# An antibody Fv against a Rhizobium DUF1320 protein

A glutamate stands out from a helix on our target, a DUF1320 domain-containing protein from Rhizobium. Around it lie several leucines and a loop rich in aspartate and glycine. Every structure and binding effect here comes from computation, with nothing measured.

Target sequence: MAAYATLADLLARAGEDEILQVADRDGDGAADQDVIASAIAAAESEINGYIGARYRLPLSTIPDLVTTWAVSIARYHLHRDGAPEHVVRDWKSAMDGLRDVARSLVSLPVSDGAQPSADDAGRVILVKQRPAWGGFGGFP

Starting Fv: VH: QVQLKESGPGLVAPSQSLSITCTVSGFSLAYYRMSWIRQPPGKGLEWLGVIYLTGKKQYNSAFLSRLSISKDNSKSQVFLKMNSLQTDDTAIYYCVRRKINGLDVWGAGTTVTVSS VL: DVLMTQTPLSLPVSLGDQASISCRSSQSLLDSDGDNNLEWYLQKPGQSPQLLIYKATNRGSGVPDRFSGSGSGTDFTLKINRVEAEDLGLYYCFQSLYLPYTFGGGTKLEIK

Predicted complex (target, then binder):
């Protein structure tokens, strides 16, 4: 089963210093491996909750967009005491994208092993980078 | 139990290359920075370089042109290569785990003697 | 390179004495987060070095409370409250703020 995101993906997005800081639960100056794994697993579970009704899981190939969202969500979860504004903004953008997929406004660019459901057939909208933007009172 | 074990050539002729392998156990290389440090006979400690979680490296500028550090996370191995050895490169070479809070685990070191 | 100067070079003591080792850096080791990037290491005879103190004042894991670090900026001190036989060896300070990272020249703690 291919992972949606890895430690390497988190390090590339957030930088090593942030990851070492937010994932160090026991104060020893190193990232806790199970804290990282738990955040990635939580992100995967959330994503699967949005896409699972429309795509056969596990995905046979992982689109770059799914990795982008998984990293944003995992990074957000790692900031347990409150995330910086740009981390919150990226998380909200990921959740907006996932809601668009769940509402059939966007289709994931996936291989034959992870096709949209029959009621989504013929709808092809390439996913674009969403503008960063705050002010969300309406998330569930 | 965390362990670091260096394995090197022992004796090397001048102008030749040094290769040392550090095999680690008890932790994942993907989650820790690793450093190389040496100690010439009867002298103090000299920092050589570090390899970060991502595989990015920083070297002591005194060795930049002849020093290479790499790792293989899947084999739990860190590598040191140094070219163009001279007799003043004779030293004990240490593989060392680096946390933000210091160089917390040191290998036993491997002695490298550069002699004709 | 940041020069790390340790004094004394040799420190003869009797067991049970207090020992004090000084480390001075040619540049401030205080970073923008307010941390001093100064560490202390002990190398016992025939052994690899071991971490004693990080960020100038914090004891490493398993380090007895008879070891304490103090100082800030350019001047740092390691104190050993009651020297024990296992404390004998070479002490090094180390700066990890400016590349290349550099060690002090060492202080030998030995029996009178």
């Amino acid at each position: 089963m291919a992972a949606y995101a890895t430690l390497a993906d988190l390090l590339a997005r957030a930088g090593e210093d942030e990851i070492l800081q937010v994932a160090d639960r026991d104060g020893d100056g190193a990232a806790d491996q199970d804290v990282i794994a738990s955040a990635i697993a939580a992100a995967e579970s959330e994503i699967n909750g949005y896409i699972g009704a429309r795509y056969r899981l596990p995905l046979s190939t992982i689109p770059d967009l799914v990795t982008t969202w998984a990293v944003s969500i995992a990074r957000y979860h790692l900031h347990r005491d409150g995330a910086p504004e740009h981390v919150v903004r990226d998380w909200k953008s990921a959740m907006d994208g996932l809601r668009d997929v769940a509402r059939s406004l966007v289709s994931l660019p996936v291989s034959d092993g992870a096709q949209p459901s029959a009621d989504d057939a013929g709808r092809v909208i390439l996913v674009k980078q969403r503008p960063a933007w705050g002010g969300f009172g309406g998330f569930p | 139990q965390v362990q670091l074990k260096e394995s090197g050539p022992g004796l090397v002729a001048p102008s030749q290359s040094l290769s040392i392998t550090c095999t680690v156990s008890g932790f994942s290389l993907a989650y820790y920075r690793m450093s190389w440090i040496r100690q010439p006979p009867g002298k103090g400690l000299e920092w050589l370089g570090v390899i970060y979680l991502t595989g990015k490296k920083q070297y002591n500028s005194a060795f930049l042109s002849r020093l290479s550090i790499s790792k293989d996370n899947s084999k739990s191995q860190v590598f040191l290569k140094m070219n163009s050895l001279q007799t003043d490169d004779t030293a004990i070479y240490y593989c060392v785990r680096r946390k933000i809070n210091g160089l917390d685990v040191w290998g036993a070191g491997t002695t490298v003697t550069v002699s004709s | 390179d940041v020069l790390m100067t340790q004094t004394p070079l040799s420190l003869p003591v009797s067991l049970g004495d207090q020992a004090s080792i000084s480390c001075r850096s040619s540049q401030s080791l205080l970073d923008s987060d307010g941390d001093n990037n100064l560490e202390w290491y002990l190398q016992k005879p025939g052994q690899s070095p071991q971490l004693l103190i990080y960020k100038a004042t914090n004891r490493g894991s398993g380090v007895p409370d008879r070891f304490s670090g103090s100082g800030s900026g350019t001047d740092f001190t390691l104190k050993i409250n009651r020297v024990e036989a296992e404390d004998l060896g070479l002490y090094y300070c180390f700066q990890s703020l400016y590349l290349p990272y550099t060690f002090g020249g060492g202080t030998k703690l030995e029996i009178k």

Numbering runs sequentially along each chain. Initially, heavy-chain Arg33, Tyr52 and Leu53 surround that glutamate, target Glu16. Heavy-chain Tyr31 lies against target Leu7, Gln33 and Ile36, while CDR-H3 meets the target loop from Gly27 to Ala30. Each variant is compared with the parent sequence, the best design so far.

## The acidic residues and CDR-H3

Do heavy-chain p.Arg33Asn and p.Lys99Leu help or hurt?

Result: They hurt predicted binding badly, and no reliable complex emerges. In the parent, heavy-chain Arg33 forms salt bridges with target Glu16 and Asp17, and heavy-chain Lys99 with target Asp28. Removing both positive charges from this acidic site plausibly explains the loss.

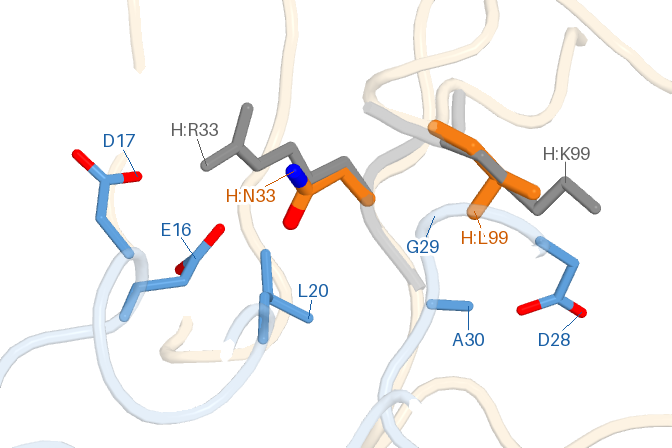
Heavy-chain p.Arg33Asn and p.Lys99Leu overlaid on the parent pose near target Glu16, Asp17 and Asp28, with old side chains gray, new ones orange and target residues blue. Each close-up shows one of several predicted models, with close polar atoms joined by dashes; the description keeps to bonds found in a majority of the models.

I'm tempted to drop heavy-chain p.Ala30Glu with p.Ile100Leu. Would we miss a better binder?

Result: Yes, predicted binding improves, and both mutations enter the parent sequence. Heavy-chain position 30 still only grazes target Leu7. Like isoleucine, heavy-chain Leu100 packs against target Leu20 and Gly29 and makes a backbone hydrogen bond with the latter. Its neighbour Asn101 now also reaches target Gly29, perhaps reflecting a snugger fit.

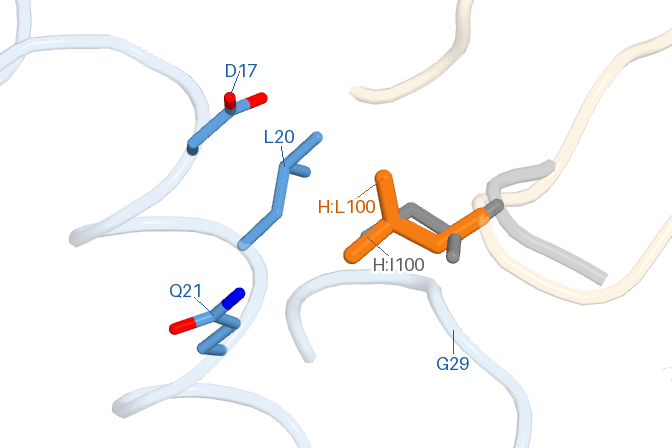
Heavy-chain p.Ile100Leu beside target Leu20 and Gly29.

Following heavy-chain p.Glu30Ala and p.Leu100Val, how does binding compare with the parent's?

Result: It is predicted to be comparable, so the parent stays. The shorter valine keeps the backbone bond to target Gly29 but loses target Leu20, and heavy-chain Asn101 loses packing too. Heavy-chain Tyr31 gains target Ala31, which may compensate.

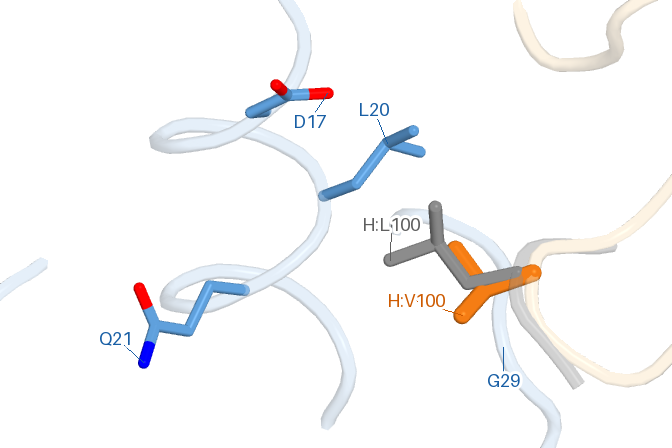
Heavy-chain p.Leu100Val near target Leu20 and Gly29.

## The helical face, CDR-H1 and CDR-H2

Is a variant with heavy-chain p.Ser28Asp, p.Glu30Ala and p.Arg33Ala expected to keep, gain or lose binding?

Result: It is likely to lose a great deal, with no dependable pose. Heavy-chain positions 28 and 30 hardly touch the target in the parent, so suspicion falls on the missing salt bridges to target Glu16 and Asp17.

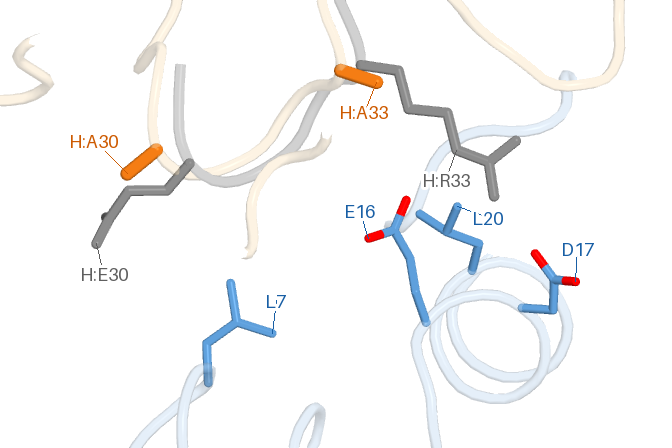
Heavy-chain p.Arg33Ala and p.Glu30Ala overlaid on the parent pose near target Leu7, Glu16 and Asp17.

Do heavy-chain p.Tyr31Met and p.Leu53Arg, with light-chain p.Tyr54Ser, help or hurt?

Result: They hurt severely in the prediction, leaving the pose uncertain. The light-chain framework tyrosine only brushes target Gly27. The likelier costs are losing the ring against target Leu7 and Ile36, and putting a charge where leucine covers target Leu11.

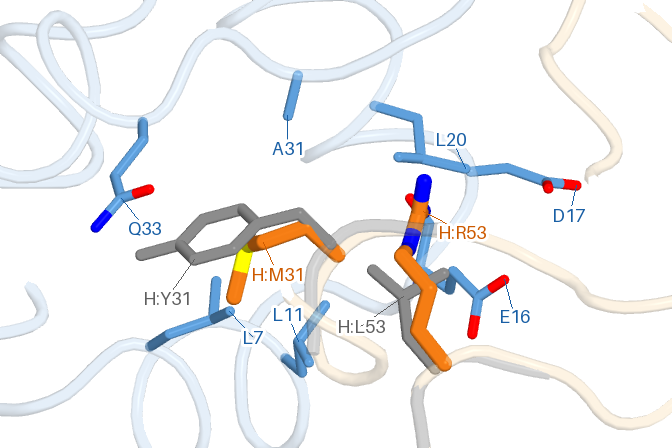
Heavy-chain p.Leu53Arg and p.Tyr31Met overlaid on the parent pose near target Leu7, Leu11 and Glu16.

Suppose I drop heavy-chain p.Tyr31Gly, p.Tyr52His and p.Leu53Tyr. Would I miss a better binder?

Result: No, predicted binding falls sharply and no convincing complex forms. Glycine offers no side chain to target Leu7 and Ile36, while two residues touching target Glu16 change shape. We cannot apportion the blame.

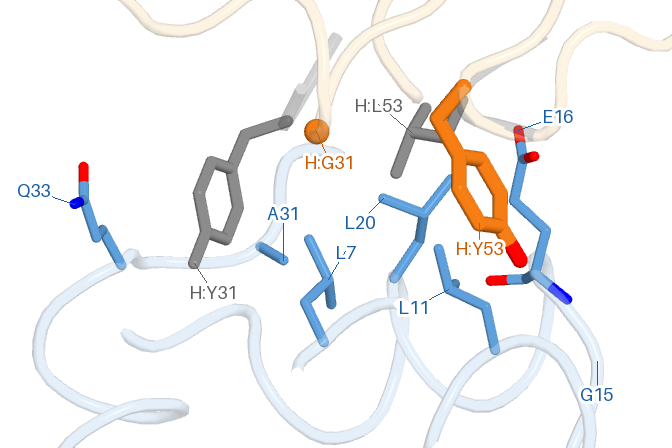
Heavy-chain p.Leu53Tyr and p.Tyr31Gly overlaid on the parent pose near target Leu7, Leu11 and Glu16.

After heavy-chain p.Met34Phe, p.Thr54Ser and p.Leu103Met, how does the binder compare?

Result: It is predicted to bind better, and all three mutations carry forward. Heavy-chain positions 34 and 103 make no steady target contact, and serine gives up threonine's packing on target Leu11. Heavy-chain Glu30 now rests on target Leu7, but the contacts hardly explain the gain.

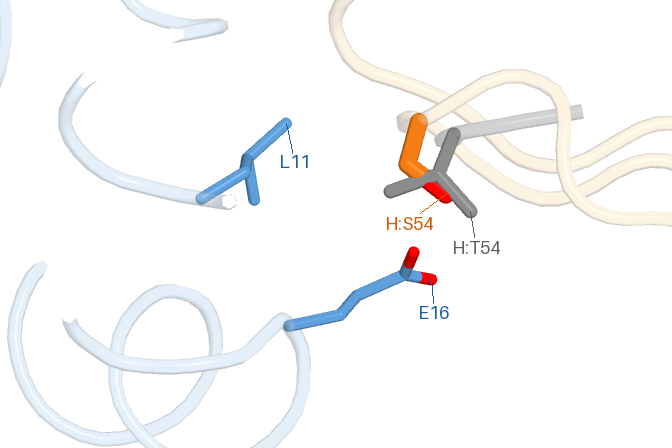
Heavy-chain p.Thr54Ser near target Leu11 and Glu16.

Should we expect heavy-chain p.Tyr31Thr with p.Tyr52Asn to keep, gain or lose binding?

Result: Expect a large loss, with no trustworthy pose. Two rings disappear, one from target Leu7, Gln33 and Ile36, the other from target Glu16. Small polar side chains probably cannot cover the same surface.

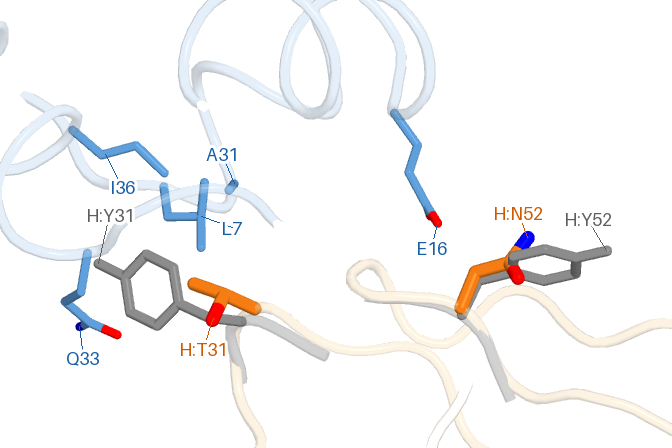
Heavy-chain p.Tyr31Thr and p.Tyr52Asn with target Leu7, Glu16, Gln33 and Ile36.

## The target loop and the neighbouring glutamate

Do heavy-chain p.Tyr52Arg, p.Lys99Asp and p.Asn101Lys help or hurt?

Result: They greatly hurt predicted binding, and the model finds no secure placement. Aspartate replaces a salt bridge to target Asp28 with likely repulsion. Also gone is the asparagine that hydrogen-bonds to the backbone of target Gly27 and Asp28. Adding positive charges elsewhere does not rescue the variant.

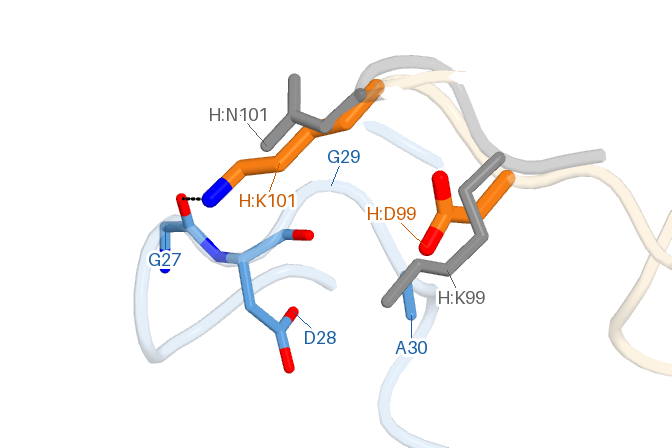
Heavy-chain p.Asn101Lys and p.Lys99Asp by the target loop from Gly27 to Ala30.

I'm inclined to leave out heavy-chain p.Tyr52Leu with p.Leu100Gln. Would that cost us a better binder?

Result: No, predicted binding declines. Leucine scarcely reaches target Glu16. The polar glutamine keeps the backbone bond to target Gly29 but loses target Leu20, and heavy-chain Lys99 stops packing on target Asp28. These losses probably add up.

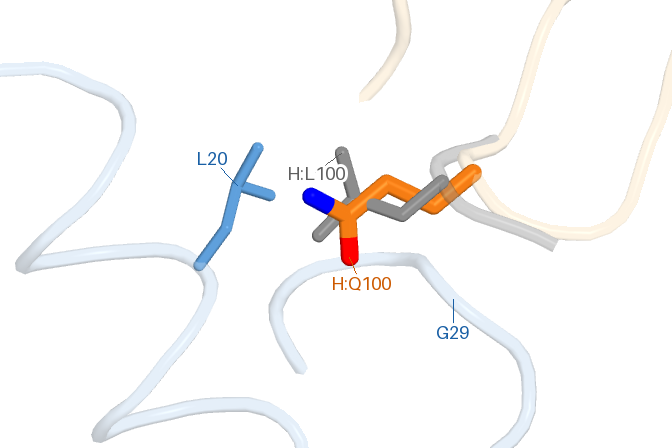
Heavy-chain p.Leu100Gln near target Leu20 and Gly29.

Following heavy-chain p.Arg33Ala and p.Gln58Glu, with light-chain p.Tyr98His, how does binding compare?

Result: It is predicted to be far worse, although heavy-chain Tyr31 gains target Ala31. Of the three positions, only heavy-chain 33 has steady target contacts in the parent. Alanine loses the bridges to target Glu16 and Asp17 and supplies nothing in return, the likeliest cause.

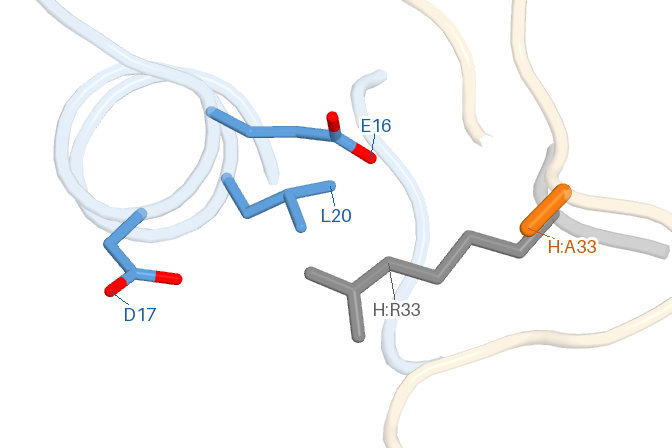
Heavy-chain p.Arg33Ala facing target Glu16, Asp17 and Leu20.

Can anyone tell me whether heavy-chain p.Ser28His, p.Lys99Thr and p.Leu100Tyr should keep, gain or lose binding?

Result: The variant is likely to lose binding. Histidine adds a hydrogen bond to target Gln33, but threonine forfeits the salt bridge to target Asp28, tyrosine misses target Leu20, and heavy-chain Glu30 leaves target Leu7. The new bond apparently cannot pay for all that.

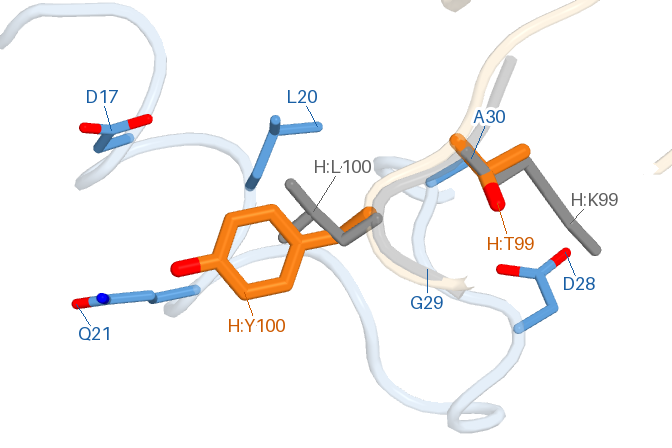
Heavy-chain p.Lys99Thr and p.Leu100Tyr near target Leu20, Asp28 and Gly29.

Does heavy-chain p.Tyr52Ser, with light-chain p.Asp35Asn and p.Tyr101Glu, help or hurt?

Result: Neither, by prediction, so the parent stands. Ring packing on target Glu16 gives way to hydrogen bonds from heavy-chain Ser52 and Ser54, seemingly an even trade. Neither light-chain position makes steady target contact.

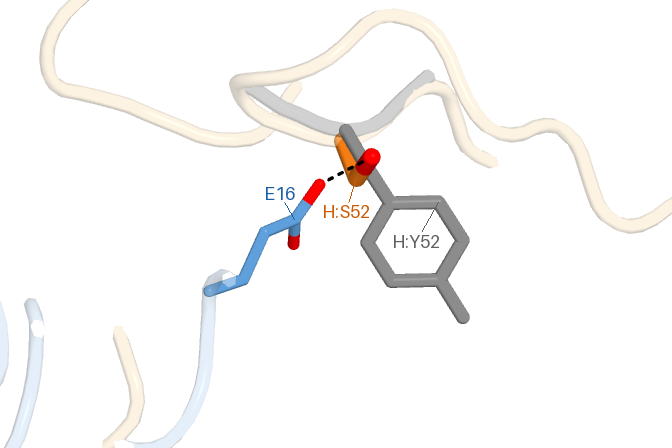
Heavy-chain p.Tyr52Ser beside target Glu16.

I'm tempted to drop heavy-chain p.Arg33Phe and p.Tyr52His with light-chain p.Asp33Asn. Would we miss a better binder?

Result: Yes, it is predicted to bind better, and all three mutations join the parent sequence. The salt bridges go, but phenylalanine packs against target Glu16 and Leu20. Histidine both packs on and hydrogen-bonds to that glutamate, and heavy-chain Ser54 adds bonds to it. The light-chain residue has no steady contact.

So heavy-chain position 33 can do without charge, perhaps because a ring fills the space while neighbours satisfy the carboxylate. Histidine at heavy-chain 52 also appeared in a variant that fared badly, so context matters.

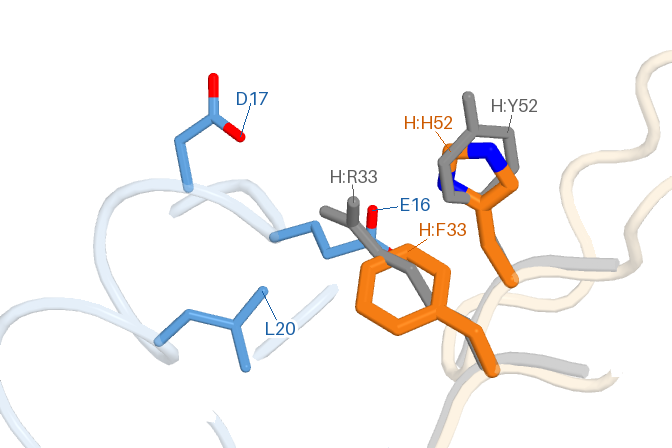
Heavy-chain p.Arg33Phe and p.Tyr52His with target Glu16, Asp17 and Leu20.

## The hydrophobic patches and the light chain

With heavy-chain p.Ser28Asn, p.Tyr31Phe and p.Leu100Phe, how does the binder compare with its parent?

Result: It is predicted to bind far worse. Asparagine still skims target Gln33, and heavy-chain Phe31 keeps tyrosine's packing partners. Heavy-chain Phe100 loses target Leu20, but so does valine in a variant that holds steady. Ring bulk or the missing tyrosine hydroxyl may matter; the contacts leave the size of the drop unexplained.

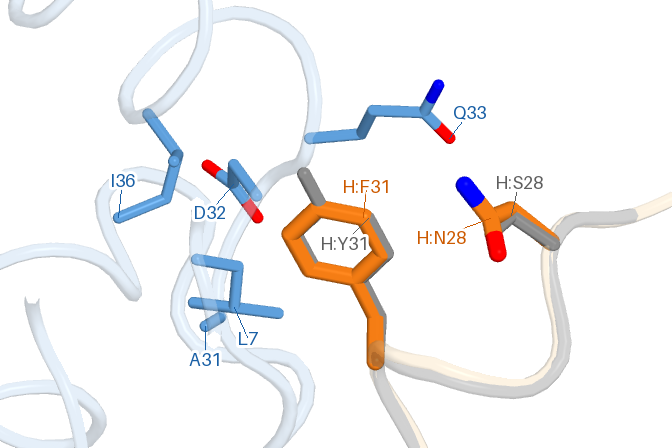
Heavy-chain p.Tyr31Phe and p.Ser28Asn near target Leu7, Gln33 and Ile36, with the parent overlaid on the variant's pose.

Are heavy-chain p.Tyr31Ser, p.Phe33Lys and p.Leu53Ser expected to keep, gain or lose binding?

Result: A large loss is likely, and no credible pose remains. Three side chains covering target Leu7, Leu11, Leu20 and Ile36 give way to small polar or charged ones. Restoring a positive charge near target Glu16 apparently cannot offset that.

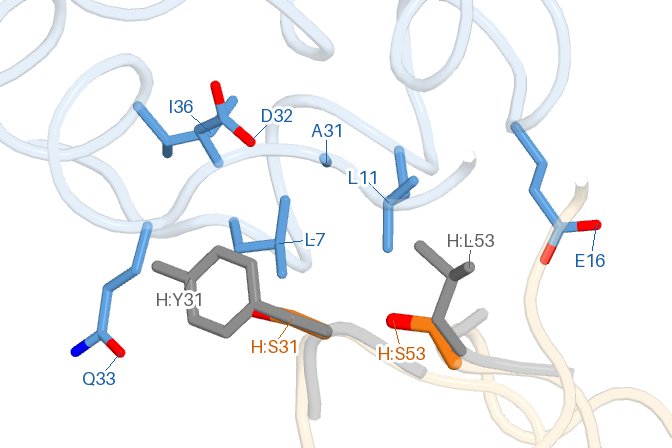
Heavy-chain p.Tyr31Ser and p.Leu53Ser overlaid on the parent pose near target Leu7, Leu11, Glu16 and Ile36.

Do light-chain p.Asn37Leu and p.Tyr101Glu help or hurt?

Result: Neither; predicted binding is about the same, and the parent stays. Heavy-chain Asn101 picks up target Gly29, but neither mutated position steadily touches the target before or after, which probably explains the tolerance.

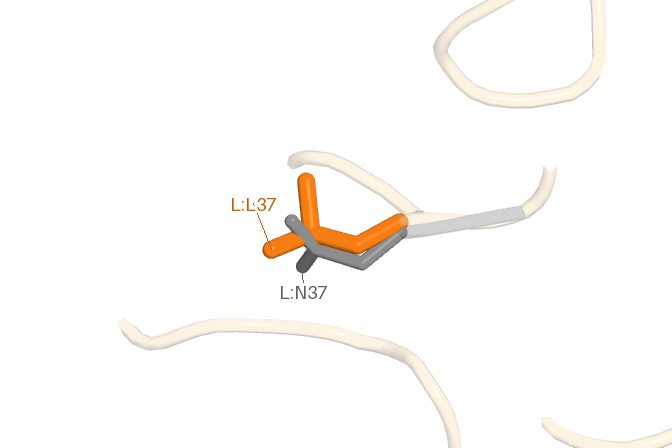
Light-chain p.Asn37Leu, with the parent overlaid on the variant's pose and no target residue close enough to draw.

## What the target wants

The best design carries heavy-chain p.Ala30Glu, p.Arg33Phe, p.Met34Phe, p.Tyr52His, p.Thr54Ser, p.Ile100Leu and p.Leu103Met, plus light-chain p.Asp33Asn. It is predicted to bind far better than the starting Fv, through a confidently modelled interface.

Final Fv: VH: QVQLKESGPGLVAPSQSLSITCTVSGFSLEYYFFSWIRQPPGKGLEWLGVIHLSGKKQYNSAFLSRLSISKDNSKSQVFLKMNSLQTDDTAIYYCVRRKLNGMDVWGAGTTVTVSS VL: DVLMTQTPLSLPVSLGDQASISCRSSQSLLDSNGDNNLEWYLQKPGQSPQLLIYKATNRGSGVPDRFSGSGSGTDFTLKINRVEAEDLGLYYCFQSLYLPYTFGGGTKLEIK

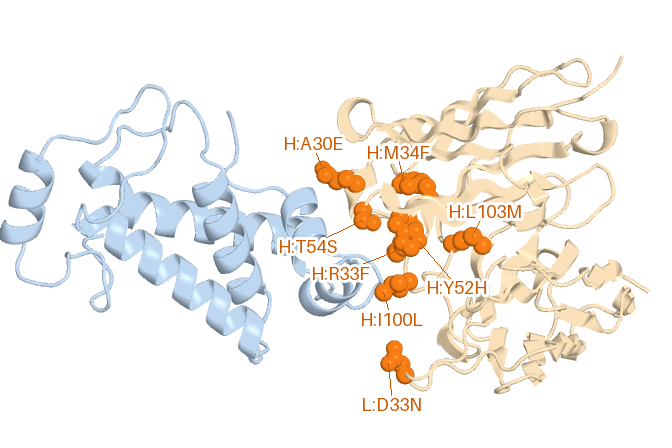
The final complex, with the target pale blue, the binder pale orange and side chains that differ from the start as orange spheres.

The predictions favor an interface carried by the heavy chain, though mutations always came in groups, so individual preferences are inferences. On the helices, they favor heavy-chain Tyr31 against target Leu7 and Ile36, and heavy-chain Leu53 against target Leu11 and Leu20. Target Glu16 is best served by packing from heavy-chain Phe33 together with hydrogen bonds from heavy-chain His52 and Ser54.

At the target loop, they favor a positive heavy-chain Lys99 for target Asp28 and heavy-chain Asn101 for backbone hydrogen bonds. Heavy-chain position 100, whose backbone bonds to target Gly29, suits an aliphatic side chain, preferably leucine.

Within the heavy chain, the predictions argue against replacing Tyr31, Leu53 or Lys99, against small residues at position 33, and against polar or aromatic ones at position 100. Charge alone seems insufficient for this acidic site: the favored designs also cover its leucines.